User: Let's start with the surface. The binder, a nanobody, covers a face of a bacterial polymer-forming cytoskeletal protein where greasy side chains on neighboring strands lie beside a polar, positively charged loop. Both chains are numbered sequentially from their first residue.
Target sequence: MSEGNPKGNLFVGAGVTANGTMTAPGLIVIDGAVDGVLNASAIDITRNGIVKGETTATNIRVAGQLMNTSTAHQSLLIEATGEVTGDITYGDLEIQKGGNISGTIISTPPKR
Starting nanobody: EVQLVESGGGLVQAGGSLRLSCVASGITLENLILAWYRQPPGNERDWVATIVEEDEFYADSVKGRFTVSRDNAKNTLYLQMNSLEPEDTATYYCWDMDNRIWGQGTLVTVSS

Co-folded model of the target and the binder:
Amino acid sequence: MSEGNPKGNLFVGAGVTANGTMTAPGLIVIDGAVDGVLNASAIDITRNGIVKGETTATNIRVAGQLMNTSTAHQSLLIEATGEVTGDITYGDLEIQKGGNISGTIISTPPKR
Amino acid sequence: EVQLVESGGGLVQAGGSLRLSCVASGITLENLILAWYRQPPGNERDWVATIVEEDEFYADSVKGRFTVSRDNAKNTLYLQMNSLEPEDTATYYCWDMDNRIWGQGTLVTVSS
């Protein structure tokens, strides 16, 4: 339960390639390439973003590529340009026309 | 009903400035993850800027020229666009990531 402290956020910009484990209590925006582990409250993978490894957040929006293992505890939104592949777990799923999801897909409705 | 309504678009010459507004109704914008996206003619929607709490993130193509801000008293998200270029021509959308709501868009045309 947070009180008065700002959340930490992370931005991986275009042209950046990052490897490792990145944890942010707030938002991670990926406009570059990540190979590793992402943990955040929200993750926004833009059209330029490429993520592989293990991605976990409450809400995930994907307009780029998200590969290997991903968990969106509440919502996964796949935009028209988005591709999500691998082992995928979500609460709610929304896919825009043109988006793609494939692999092992498990729906776990969010707790109230 | 939750709505986001953009305004402030128009025709402007290269080098000019515009300020876009996104007024929310049915929700309070404070503490939300809010973003601007744009869709150039004939292309897919691209990320422009995101604001969460006091942190701002920008796409490389607009960094230093565009500023995102929020006025909680007016329940309004802003995008100040300076040094506009013809490549900035697009329909601009505001996005509420928490509630997964898009606005209807406002057209910005930058003439050379």
What does each part of the nanobody touch?

Advisor: Everything here, structures and effects on binding alike, is computed by prediction and scoring of the interface, not measured. In the starting design, the nanobody's Ile33, Val52 and Phe57 sit over the target's Leu27, and Phe57 also reaches the target's Asn9 and Phe11. Nearby, the nanobody's Glu53 lies against the target's Lys7, and its Asp55 hydrogen-bonds to Asn9. The nanobody's Tyr37, Asp46 and Trp47 hold a second region around the target's Asp44, Arg47 and Arg61, while its Met97 touches Ala42 and Asn59.

User: Take Phe57, in the second binding loop (CDR2), lying on the target's Asn9, Phe11 and Leu27. What does the replacement Phe57 to Asn do?

Advisor: Predicted affinity falls, so the starting nanobody remains the working design. The model doesn't place Asn57 with confidence, so no new contacts can be read. A likely reason is that a small polar side chain is a poor substitute for an aromatic ring beside Phe11 and Leu27.

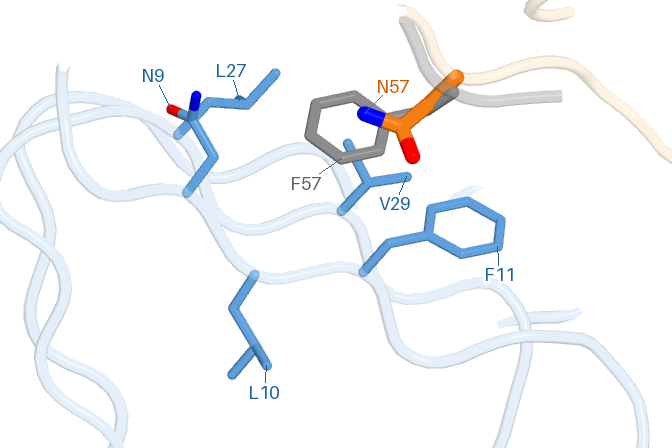
Phe57 to Asn, with the old side chain in gray, the new one in orange and target residues, including Asn9, Phe11 and Leu27, in blue. These views use one predicted model apiece and draw its polar contacts as dashes; the description keeps to bonds found in a majority of the models.

User: Phe57 to Leu keeps that position greasy but removes the ring. How does this candidate compare?

Advisor: It is a poorer predicted binder than the working design, which stays. Leu57 has no reliable position either. Since leucine is hydrophobic too, greasiness alone may not be enough here; the flat aromatic ring probably matters.

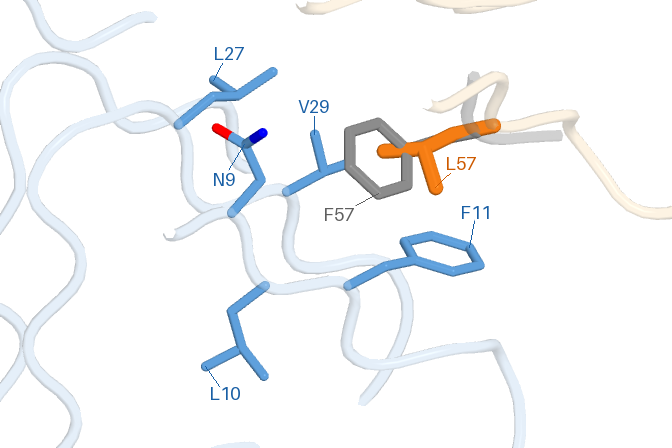
Phe57 to Leu, shown near the target's Asn9, Phe11, Leu27 and Val29.

User: Now Val52, also in CDR2, which rests on the target's Leu27. What about Val52 to Leu?

Advisor: Predicted affinity decreases, and Val52 is kept. The new side chain's placement is uncertain, so the contacts don't explain the result. Leucine is larger than valine, and the extra bulk may fit badly.

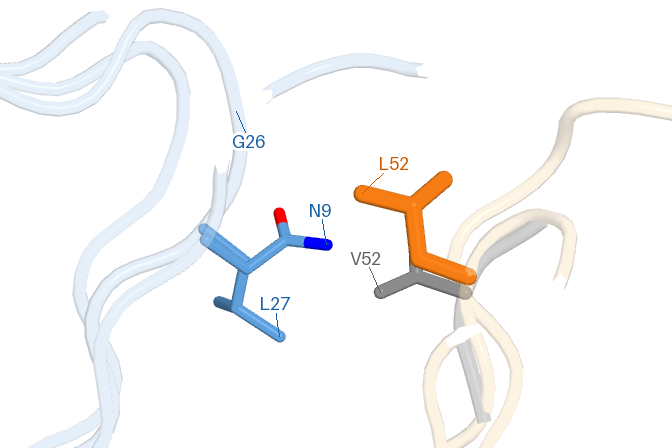
Val52 to Leu, shown with the target's Asn9, Gly26 and Leu27.

User: Tyr58, at the end of CDR2, makes only slight contact with the target's Phe11. Does Tyr58 to Phe, which removes just the hydroxyl, change anything?

Advisor: Hardly: predicted affinity is about level, and the working design is unchanged. Phe58 grazes Phe11 just as lightly, so the hydroxyl probably contributes little to binding.

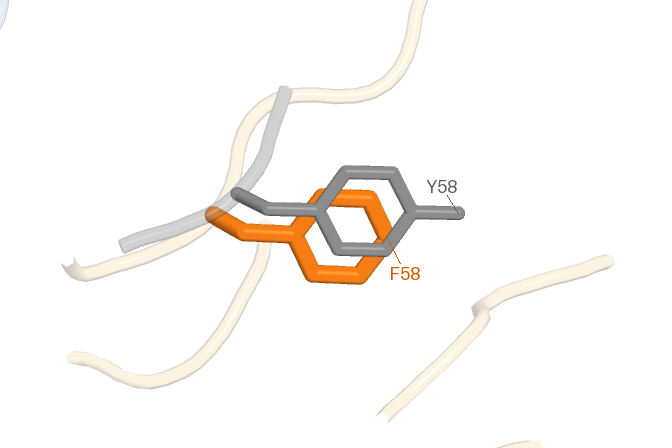
Tyr58 to Phe, at a position with no target residue close enough to be drawn.

User: Asp55 in CDR2 hydrogen-bonds to the target's Asn9. What happens with Asp55 to Phe?

Advisor: Predicted affinity drops sharply, and Asp55 stays. Phe55 isn't confidently placed. Its side chain can neither hydrogen-bond to Asn9 nor offer a negative charge near Lys7, which likely explains much of the loss.

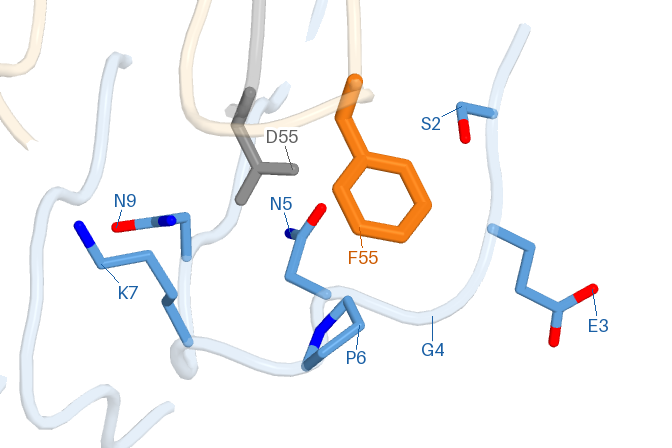
Asp55 to Phe, shown with target loop residues including Asn5, Lys7 and Asn9.

User: Back to Phe57, over Asn9, Phe11 and Leu27. How does Phe57 to Val do?

Advisor: It is a poorer predicted binder, so the working design keeps Phe57. Again the model gives no trustworthy placement. Valine is hydrophobic but small and has no ring, so it probably covers less of the greasy surface.

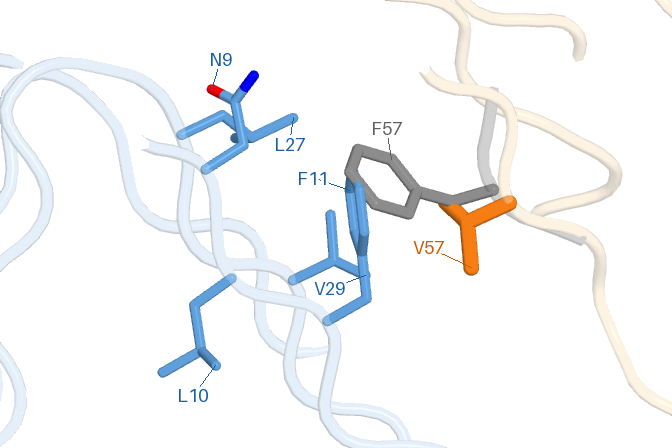
Phe57 to Val in the starting design, shown with the target's Asn9, Phe11, Leu27 and Val29.

User: And Asp55 to Thr? Threonine could still hydrogen-bond where Asp55 now holds the target's Asn9.

Advisor: Predicted affinity falls, and this candidate is dropped. Thr55 has no well-defined pose, so whether it reaches Asn9 is unknown. Threonine is shorter than aspartate and uncharged, and either difference could be to blame.

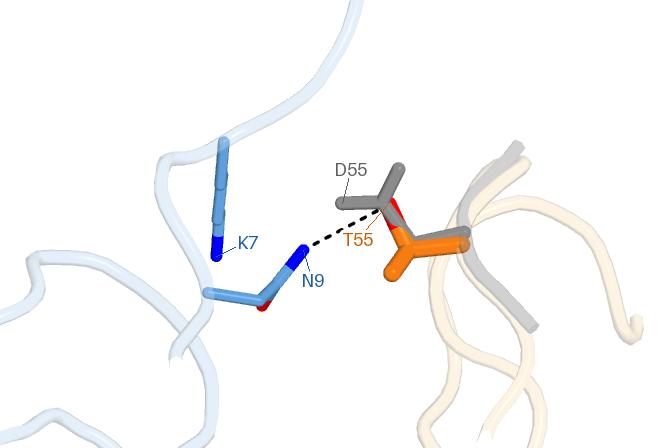
Asp55 to Thr, shown with the target's Lys7 and Asn9.

User: Asp55 to Asn is a closer match: nearly the same size, still able to hydrogen-bond to Asn9, but without the charge. Is that enough?

Advisor: Not by this prediction: it is a poorer predicted binder, and Asp55 remains. Asn55 is placed without confidence. Because size barely changes, the missing negative charge is the likeliest cause, with the target's positive Lys7 close by.

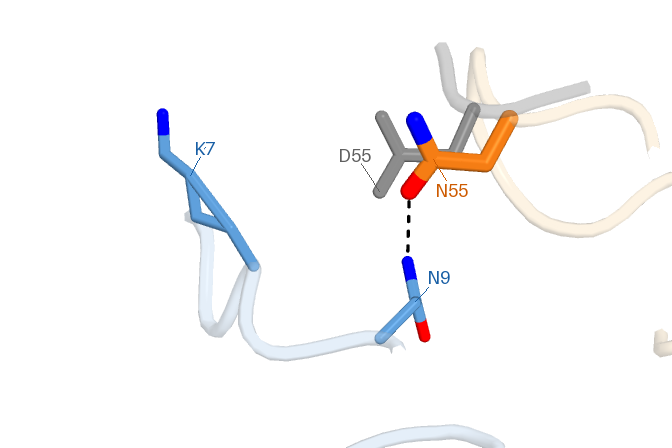
Asp55 to Asn, shown with the target's Lys7 and Asn9.

User: Return to Val52, on the target's Leu27. What does Val52 to Thr do, swapping a methyl group for a hydroxyl at similar size?

Advisor: Predicted affinity rises, and the working design now carries Thr52. The new side chain still lies on Leu27 and adds a hydrogen bond to Asn9. The neighboring Glu54 of the nanobody also gains contacts with the target's Lys7 and Asn9. Threonine probably suits this spot because it has both a greasy and a polar side, as does the surface beneath it.

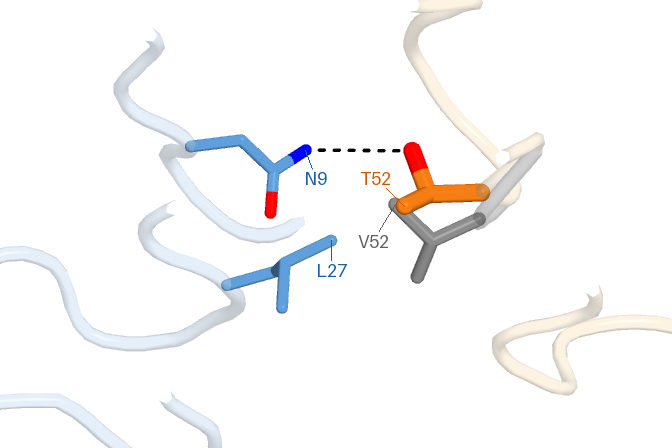
Val52 to Thr, shown with the target's Asn9 and Leu27.

User: With Thr52 in place, consider Ile33 in the first binding loop (CDR1), which touches the target's Leu27. What about Ile33 to Phe?

Advisor: This is a better predicted binder, and Phe33 joins the working design. The side chain now covers Gly26 and Ala42 as well as Leu27, and the nanobody's Thr52 settles against Asn9. The larger, flat ring likely buries more of this greasy patch.

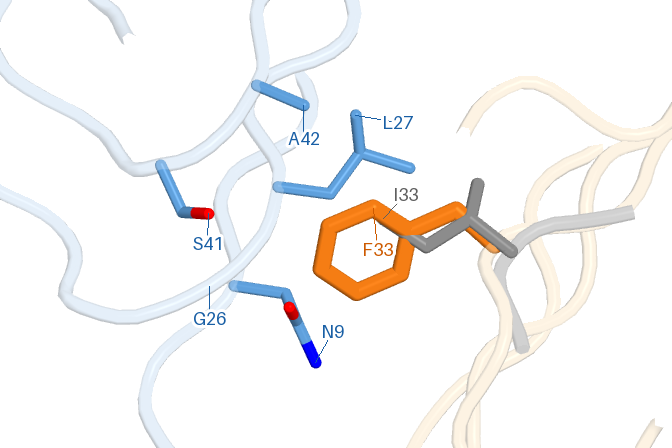
Ile33 to Phe, shown with the target's Gly26, Leu27 and Ala42 among others.

User: How does a polar residue fare there? Phe33 to Asn would replace the ring on Gly26, Leu27 and Ala42.

Advisor: Predicted affinity falls steeply, so Phe33 stays. Asn33 touches only Leu27. Elsewhere on the nanobody, Thr52 loses its contact with Leu27, and Glu54 loses its packing on Lys7 and its hydrogen bond to Asn9. A small polar side chain seems a poor match for a hydrophobic patch.

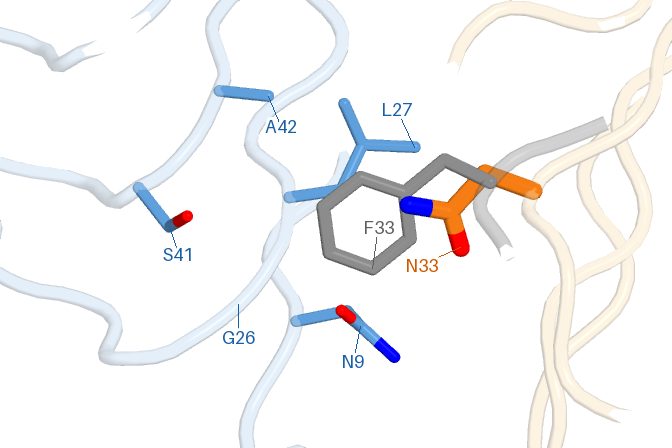
Phe33 to Asn, shown with the target's Gly26, Leu27 and Ala42 among others.

User: Glu56 in CDR2 has no lasting contact with the target. Does Glu56 to Asp matter?

Advisor: Predicted affinity is essentially unchanged, and Glu56 is kept. Asp56 makes no steady contact either. The charge is the same and only the length differs, so there is little at this position to gain or lose.

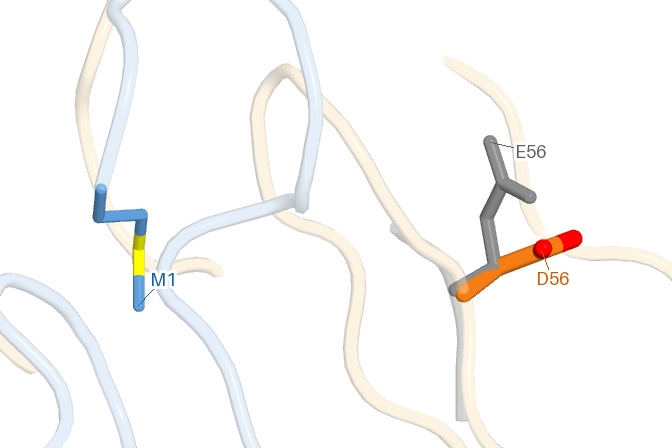
Glu56 to Asp, with the target's Met1 drawn.

User: Phe57 now touches Asn9, Phe11 and Val29 of the target. Does Phe57 to Val behave differently in this working design?

Advisor: It is a far poorer predicted binder, and Phe57 remains. This time the contacts are readable: Val57 keeps Phe11 but loses Asn9 and Val29. That fits the idea that valine is too small to span this surface.

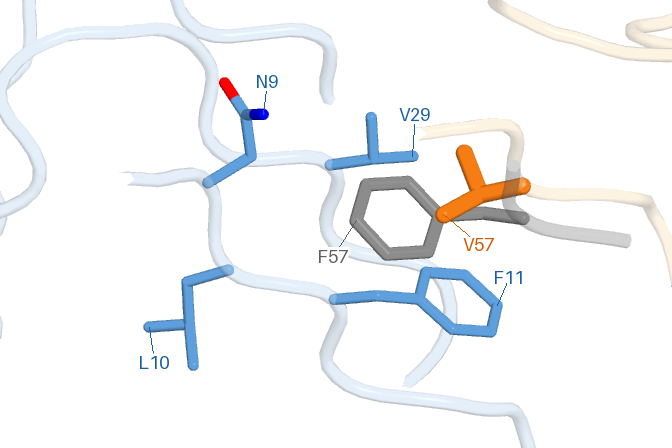
Phe57 to Val in the design carrying Thr52 and Phe33, shown with the target's Asn9, Phe11 and Val29 among others.

User: Phe33 lies on Gly26, Leu27 and Ala42. What if Phe33 to Tyr adds a hydroxyl to the ring?

Advisor: Predicted affinity holds about steady, so the working design keeps Phe33. Tyr33 touches the same three residues, which suggests that the ring does most of the work. The nanobody's Asp46 loses its salt bridge with the target's Arg47 in this model, yet the overall prediction hardly moves.

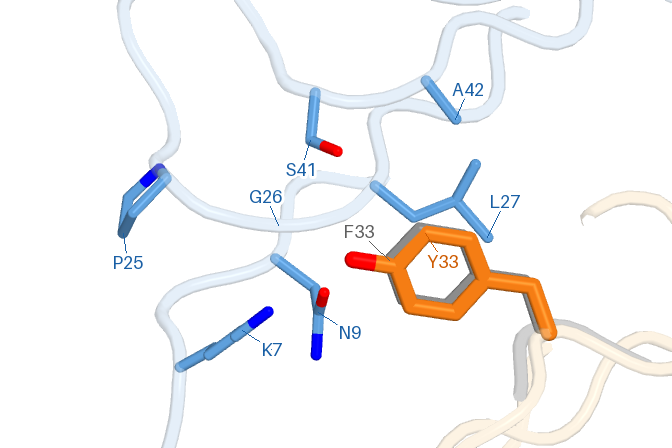
Phe33 to Tyr, shown with target residues including Gly26, Leu27 and Ala42.

User: Thr52 hydrogen-bonds to Asn9 and also rests on Asn9 and Leu27. What does Thr52 to Val do now that Phe33 is present?

Advisor: Predicted affinity decreases, and Thr52 is retained. Val52 still lies on Asn9 and Leu27 but cannot make the hydrogen bond. The nanobody's Glu54 also loses its packing on Lys7 and its bond to Asn9, while Glu53 picks up contacts with Pro6 and Lys7. The lost polar contacts with Asn9 probably outweigh those gains.

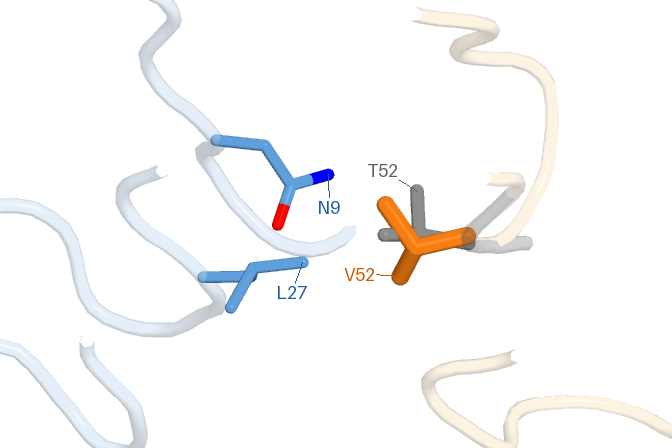
Thr52 to Val, shown with the target's Asn9 and Leu27.

User: Next is Met97 in the third binding loop (CDR3), now touching the target's Ala42, Ile43 and Asp44. How does Met97 to Trp compare?

Advisor: It is a better predicted binder, and Trp97 enters the working design. The new side chain keeps those three contacts and adds Leu27, Asn59 and Arg61. The nanobody's Glu54 also gains a hydrogen bond to the backbone of Gly8. A broad aromatic side chain likely helps by covering more of this mixed surface.

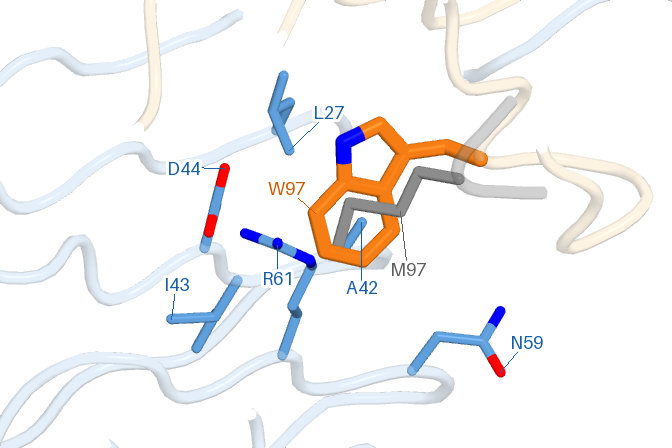
Met97 to Trp, shown with the target's Leu27, Ala42, Ile43, Asp44, Asn59 and Arg61.

User: Would a larger aromatic help at position 33 too? Phe33 currently touches Asn5, Gly26, Leu27 and Ala42; the replacement is Phe33 to Trp.

Advisor: Predicted affinity falls, and Phe33 stays. Trp33 keeps all four contacts and adds Pro6 and Ser41, so its own contacts don't explain the drop. The nanobody's Glu54 does lose its hydrogen bond to Asn9; tryptophan may simply be too bulky here.

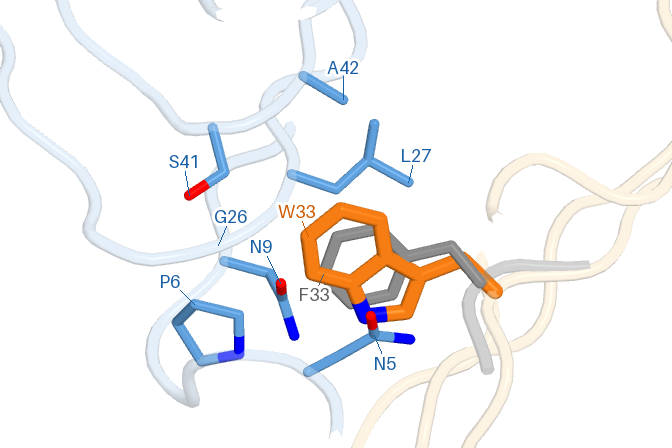
Phe33 to Trp, shown with target residues including Asn5, Pro6, Gly26, Leu27 and Ala42.

User: So which design is best overall, and what does this target want from a binder?

Advisor: The best is the working design with Thr52, Phe33 and Trp97, a far better predicted binder than the starting nanobody.
Final nanobody: EVQLVESGGGLVQAGGSLRLSCVASGITLENLFLAWYRQPPGNERDWVATITEEDEFYADSVKGRFTVSRDNAKNTLYLQMNSLEPEDTATYYCWDWDNRIWGQGTLVTVSS

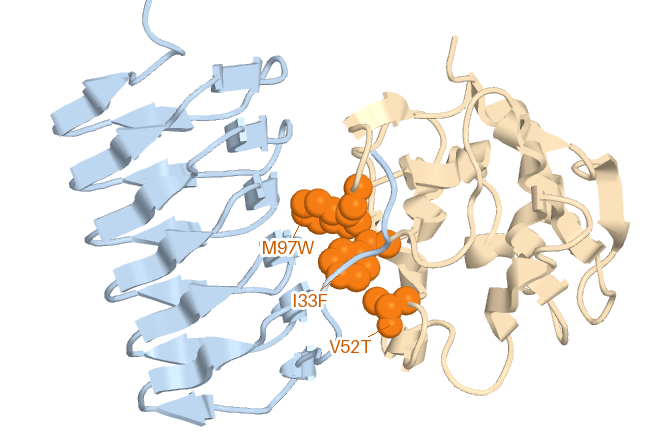
The whole final complex, with the target in pale blue, the nanobody in pale orange and the side chains that differ from the start as orange spheres.

User: And the lessons, position by position?

Advisor: Over the target's greasy patch, the predictions favor a mid-sized aromatic at nanobody position 33: Phe or Tyr, rather than polar Asn or bulkier Trp. Position 57 favors Phe; Asn, Leu and Val all do worse. At position 97, Trp is favored over Met, the only other residue tried.

Beside the target's Asn9, position 52 favors Thr, which combines a hydrogen bond with contact on Leu27; Val and Leu are poorer. Position 55 favors Asp, and even the close mimic Asn loses ground, so a negative charge near Lys7 seems worth keeping. In the final model, the nanobody's Glu53 and Glu54 also engage Lys7, though neither was varied, so their individual worth is untested. The same holds for the pairing of its Asp46 with Arg47.

The changes to avoid are small or polar side chains over the greasy patch, loss of the charge at 55, and extra bulk at 33 or 52. Positions 56 and 58 tolerate the conservative swaps tried, and offer little gain from them.